Reading mutations in a minibinder against a TetR family regulator

The target is a TetR family transcriptional regulator from Micromonosporaceae. Its site combines a helical face, an adjoining acidic loop and a nearby arginine-bearing helix. The binder is a 93-residue minibinder that meets this surface mainly with its second and third helices. Every structure and outcome here is computed, with no affinity measurement behind it.

Target sequence: MFMTQMTKDDWFRVASRQLVEHGEQGLTLAALTSAAGVTQGSFYHHFGGQAGFVEAFLAHLAARAFIDVSAAADEDSTTPAGARRALRRLVEIIAAEDLELEAAVRRWSQSNARVAEVVAEIDSRRGELLGRLFLVATGDPSRAAHLTRLNGTFYLGAVHSRPVVQGEEYARMARDLERLIEPPEATP

Starting binder: MDREEIEERRRRLEKRYKKLLKRAEGVEMDDDSFPARNLRHLKRRYRRIKKMKPDTEAQRLFVKQELKDFAMLLEIMEEYLEELREEMEERER

The predicted pose of the binder on its target:
Amino acid sequence: MFMTQMTKDDWFRVASRQLVEHGEQGLTLAALTSAAGVTQGSFYHHFGGQAGFVEAFLAHLAARAFIDVSAAADEDSTTPAGARRALRRLVEIIAAEDLELEAAVRRWSQSNARVAEVVAEIDSRRGELLGRLFLVATGDPSRAAHLTRLNGTFYLGAVHSRPVVQGEEYARMARDLERLIEPPEATP
Amino acid sequence: MDREEIEERRRRLEKRYKKLLKRAEGVEMDDDSFPARNLRHLKRRYRRIKKMKPDTEAQRLFVKQELKDFAMLLEIMEEYLEELREEMEERER
């Protein structure tokens, strides 16, 4: 393969695969540059060192997570029915994500306090989105908070399951959970 | 106050968004890169936010937070554009 230059985005793709396959050990300078097929000088040019890389990679992961889930809302999400549709769109967005990478990031957070801080921030922002959608859908702050926590617990269960619950399996389970919490008149 | 505050925030964010779009015209991005995908998402999100019309307090709180999140998306994209601009300038030297 002929490569003239790697972007920061190229490096983050390599790092994501390395993290999934090898955990934190796949993110050493030697492992990253070997996987990318480039020199260590190229790495230092982009990141100034390993610590700079880790911060940039974490910032990228946080931004990606926030952007992906925030796409659920649309112009009619300010109505109860629209908020429920946005919640269903969120299920499909999450089902399309690489939850193997999510699981790997959460494993990494168990041994790295900075990663743990970033994961907590991501979870907080996801909870804020869910909370406001459930609030519009139910009109009840207490129920919205409960459903937000229920949804977050389900998500973490899926991510930490072996094998990871993802794709259509995730979507089907999420839809079944929705049916169990819907008002009775919503069923045929 | 809440309705006026929402429209004020929309107006400020629209100005910032249009400025960002002009900055993006001068920056090269691979179509399948994360910055390019983020920019497409930002454009879609802007169109959605313009059309949101809250009537209740719960809906106004929702829109208010959506505008706050849009501001964060703008900030993220502004940072990516600055990094990409710097990379382009280094290549041209």

The helical face includes the target's A63, F66, I67 and A71, the loop runs from D74 to T78, and the neighboring helix carries R125 and R132. Mutations always refer to the binder. Each mutant is made from, and compared with, the baseline: the best design so far, initially the starting binder.

What consequence does F62L+I76L have for binding? Predicted binding becomes much weaker, and the binder has no reliable placement. On helix 3, F62 lies against the target's S77, T78, R132, L133 and V136, while I76 meets the target's A63. Leucine may be too small to replace that broad ring, although either mutation could be responsible.

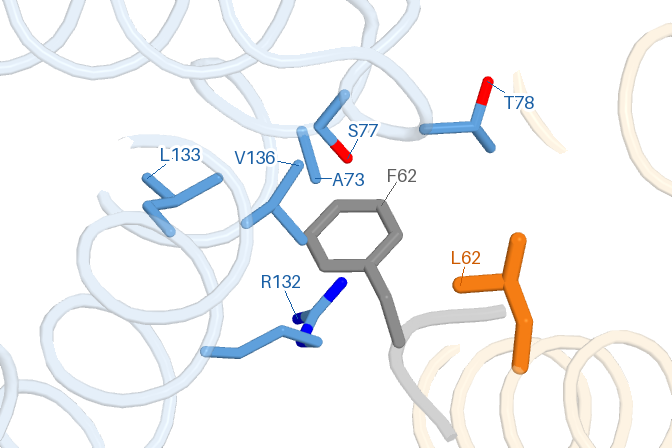
F62L near the target's T78, R132, L133 and V136, with the old side chain gray, the new one orange and target residues blue. Throughout, dashed lines are the polar contacts of just the one model drawn; the discussion ignores those that don't recur across predictions.

How does K51R+E83Y change binding? It erodes predicted binding. At position 51 on helix 2, arginine keeps the charge but lets go of the target's E75. On helix 3, Y83 hydrogen-bonds to the target's H46 and K8 backbone, where glutamate only grazed K8. These new bonds evidently bring no net gain.

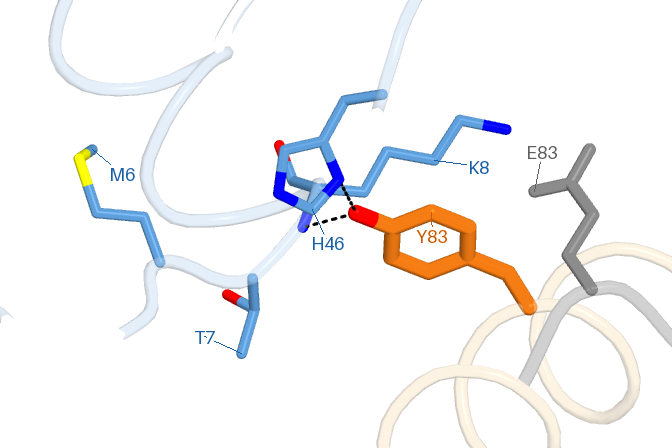
E83Y beside the target's M6, T7, K8 and H46.

How does V63T+E66D fare against the baseline? It fares worse in the prediction. The binder's E66, on helix 3, forms a salt bridge with the target's R132, and the shorter aspartate falls out of reach. T63 loses valine's faint touch on the target's T78. Hydrogen bonds from the binder's F34 and H41 also disappear, so the cost may be spread around.

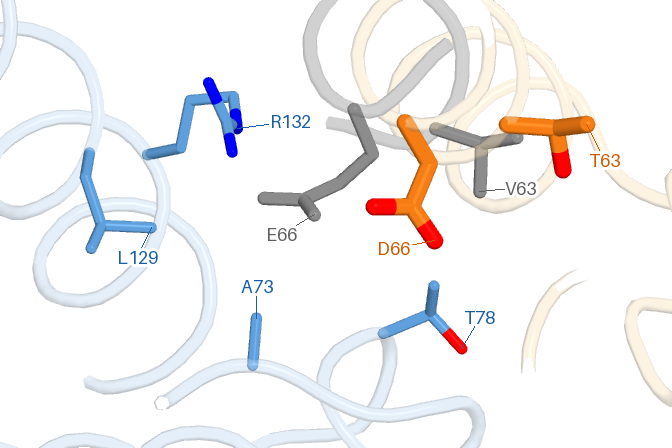
V63T+E66D with the target's A73, T78, L129 and R132.

Does R45W+R91Y help or hurt? Neither: predicted binding is about the same, and the baseline stays. On helix 2, W45 rests on the target's S70, giving up arginine's backbone hydrogen bond there but removing a positive charge near the target's R132. These effects may cancel. Position 91 only brushes the target's Q5 either way.

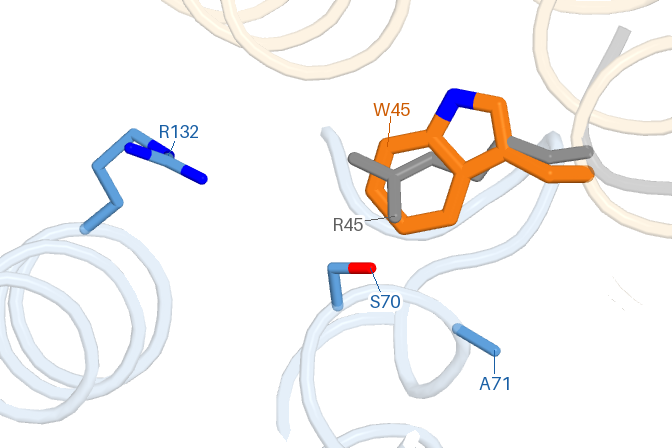
R45W beside the target's S70, A71 and R132.

Does F34I+L73I sacrifice binding strength? Yes, the predicted loss is large, and no dependable complex emerges. F34 on helix 2 covers the target's H60, A63, R64 and I67, while L73 on helix 3 meets the target's F66 and I67. Isoleucine branches close to the backbone, which may fit poorly at either position.

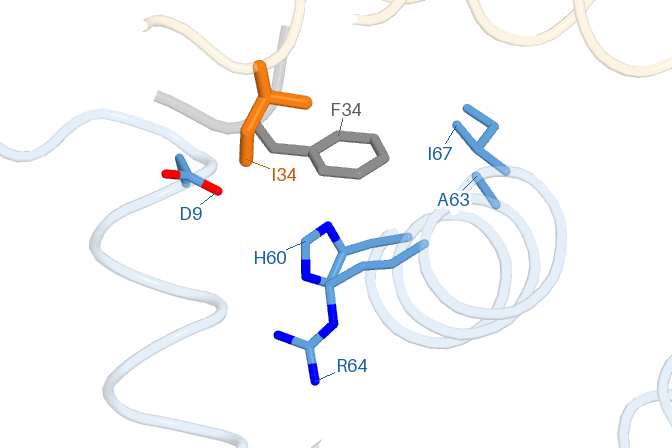
F34I with the target's D9, H60, A63, R64 and I67.

What does D69Y+Y80Q do to binding? Predicted binding becomes weaker. Both positions lie on helix 3. Y69 still touches the target's F66 but cannot replace aspartate's salt bridge with R132, and Q80 loses tyrosine's hydrogen bond to the target's H60. Either loss could explain the decline.

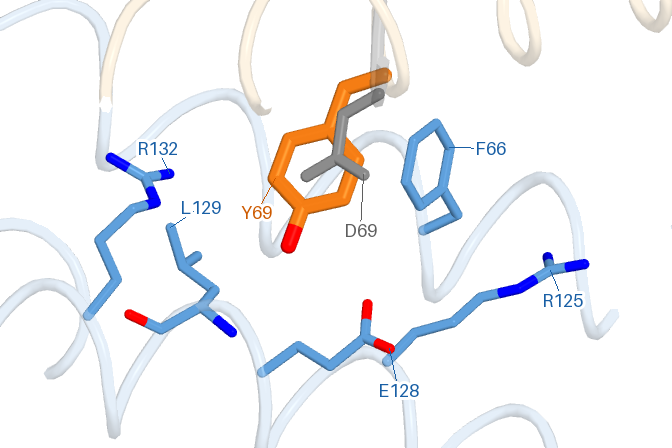
D69Y among the target's F66, R125, E128, L129 and R132.

How does F34A+L73V alter binding? It sharply erodes predicted binding, leaving the binder's position uncertain. Both side chains shrink, probably leaving gaps over the nonpolar patch around the target's I67. Because the same positions again change together, their contributions remain entangled.

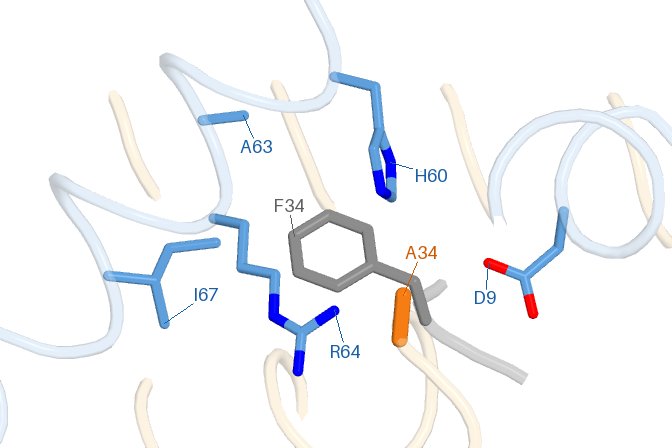
F34A near the target's H60, A63, R64 and I67.

How does F34L+E83D compare with the baseline? It fares far better in the prediction and becomes the baseline. L34 keeps the target's R64 and I67 but releases D9, H60 and A63. D83 turns a faint contact with the target's K8 into a salt bridge. The binder shifts, letting its H41 hydrogen-bond to the target's D74 and its R44 form a salt bridge there. Better charge pairing plausibly outweighs the lost ring, though neither mutation can take sole credit.

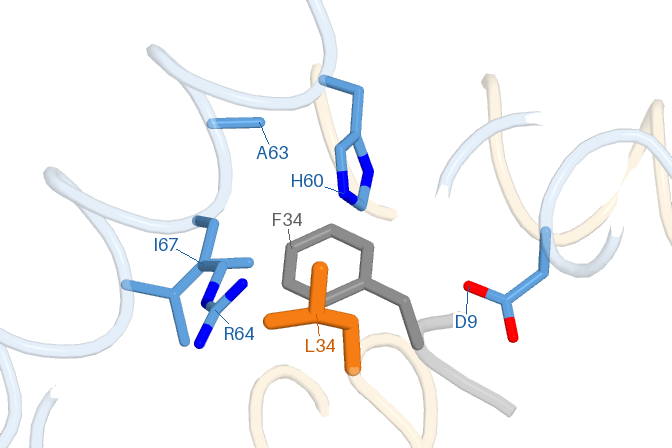
F34L against the target's H60, A63, R64 and I67.

Does R37Q+F62Y+I76R+E87M help or hurt? It hurts predicted binding badly, and the binder finds no settled position. Q37 cannot keep arginine's salt bridge with the target's D68, and R76 brings a charge to a nonpolar contact at the target's A63. Y62 adds a hydroxyl near the target's T78 and R132, while M87 replaces a glutamate touching T7. The culprit is unresolved.

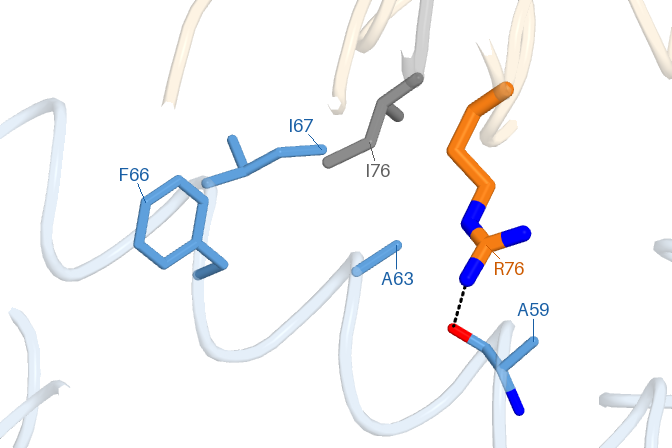
I76R with the target's A59, A63, F66 and I67.

Does Q65G+E66D cost binding strength? No, predicted strength improves, and this mutant becomes the baseline. Both helix 3 residues now only skim the target's R132, giving up glutamine's contact and glutamate's salt bridge. Elsewhere, the binder's R45 pairs with the target's D74 and its F62 reaches the target's S77. Smaller side chains may allow better seating against the loop, but the local contacts do not explain the gain.

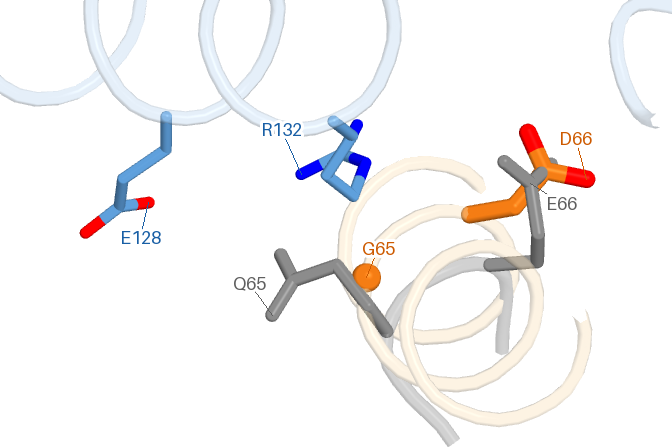
Q65G+E66D beside the target's E128 and R132.

What consequence does H41K+R44H+G65Q+D83W have? Predicted binding becomes much weaker, with no trustworthy arrangement of the chains. The binder's H41 and R44, which both grip the target's D74, are replaced, and tryptophan removes the acid paired with the target's K8. Glutamine also returns near the target's R132. Disturbing polar anchors at opposite ends of the site is a plausible cause.

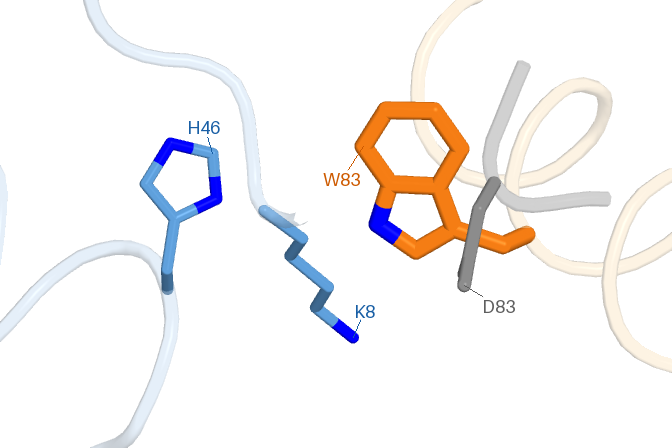
D83W near the target's K8 and H46, with the mutant laid onto the earlier design's pose.

How does R44K+D66E change binding? It leaves predicted binding about as is, so the baseline stays. The binder's E66 restores the bridge to the target's R132. K44 still touches the target's D74, but both it and the binder's R45 lose their salt bridges there. The exchange appears roughly even.

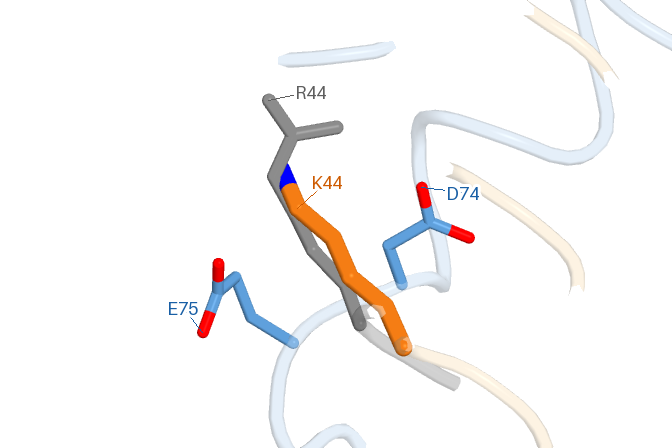
R44K beside the target's D74 and E75.

How does H41F+R48K fare against the baseline? It fares far worse in the prediction. F41 lies against the target's I67 and A71 but lacks histidine's hydrogen bond to D74. Further along helix 2, R48 bonds to the backbone of the target's A73, D74 and E75, whereas lysine keeps only A73. Arginine's broad guanidinium group probably suits this run of backbone oxygens better.

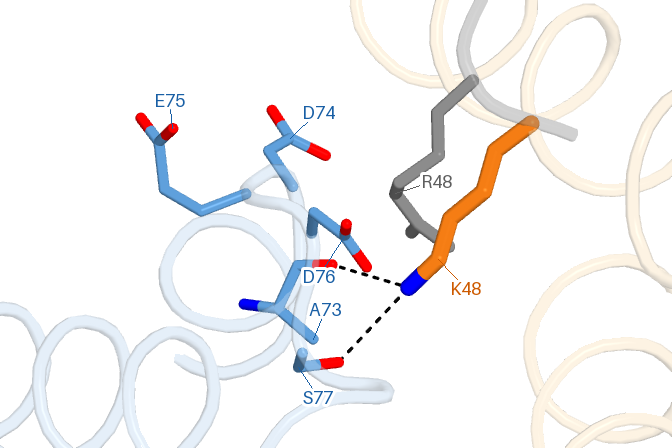
R48K along the target's A73, D74, E75, D76 and S77.

Does H41R+R48K help or hurt? It hurts predicted binding. K48 again holds only the target's A73 backbone. R41 forms a salt bridge with the target's D74, while the binder's R45 loses its own. This mutant differs from the previous one only at position 41 and suffers less, suggesting that arginine suits that acidic neighborhood better than phenylalanine.

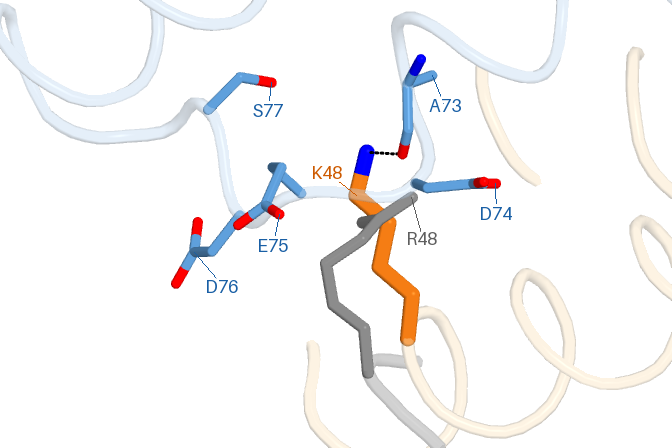
R48K with the target's stretch from A73 to S77.

Does L34W+R48K+A58L+L73V sacrifice binding strength? Yes, predicted strength falls steeply, and the docking becomes unreliable. W34 adds bulk by the target's R64 and I67, V73 shortens a contact with F66 and I67, and K48 replaces the arginine holding the loop. L58 enlarges a residue with no persistent hold on the target. Several of these could contribute.

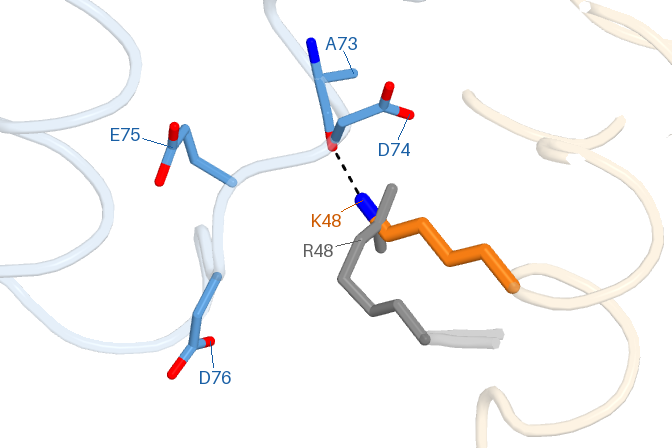
R48K near the target's A73, D74, E75 and D76.

What does N38A+H41R+D66E+M72Y do to binding? Predicted binding becomes stronger, and this mutant becomes the baseline. A38 keeps asparagine's contact with the target's I67 using a small nonpolar side chain. R41 lies along the target's S70 and A71 and turns histidine's hydrogen bond with D74 into a salt bridge, this time with the binder's R48 intact. The binder's E66 regains its bridge to the target's R132, and Y72 takes over methionine's contacts with the target's F66 and R125. The gain belongs to the combination.

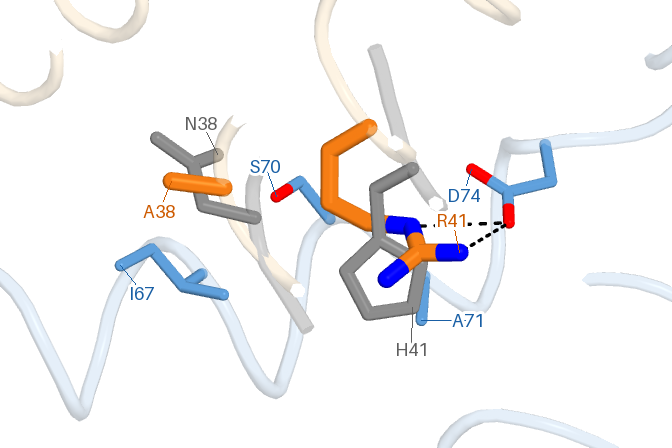
N38A+H41R with the target's I67, S70, A71 and D74.

How does F62S+E66M+Y72F+E87R affect binding? It severely erodes predicted binding. S62 loses the ring's contacts with the target's R132 and V136 and only grazes T78, while M66 cannot form a salt bridge with R132. F72 keeps tyrosine's partners, and position 87 remains peripheral. The losses around the target's R132 are the likeliest explanation.

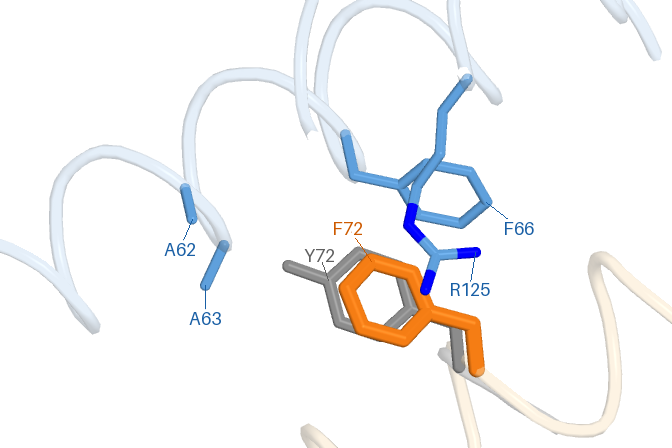
Y72F among the target's A62, A63, F66 and R125.

The best design overall carries F34L+N38A+H41R+Q65G+M72Y+E83D, with glutamate restored at position 66. It is predicted to bind far better than the starting binder, through a confidently modelled interface.

Final binder: MDREEIEERRRRLEKRYKKLLKRAEGVEMDDDSLPARALRRLKRRYRRIKKMKPDTEAQRLFVKGELKDFAYLLEIMEEYLEDLREEMEERER

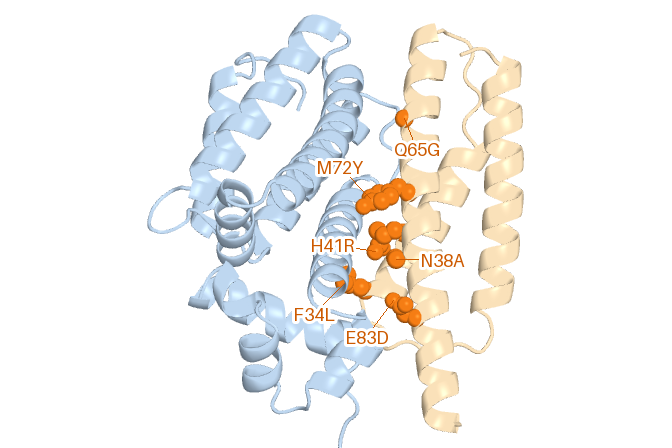
The whole final complex, with the target pale blue, the binder pale orange and side chains that differ from the start as orange spheres.

The predictions favor a binder with a nonpolar center and well-placed charges around it. Over the target's A63, R64, F66 and I67, they favor the binder's L34, A38, Y72, L73 and I76, with F62 covering the target's T78, R132 and V136. Every mutant altering the binder's F62 or L73 does far worse, though always alongside other mutations.

On helix 2, the predictions favor arginines: R37 for the target's D68, R41 and R44 for D74, and R48 for the loop backbone. On helix 3, they favor acids: D69 for the target's R132 and D83 for K8. Position 66 is more flexible, since both glutamate and aspartate appear in improved designs, each alongside glycine at 65. The changes best avoided, as far as combined mutations can show, are lysine at 48, phenylalanine at 41, a charge at 76, losing the acids at 69 or 83, and reshaping the side chains at 62 or 73.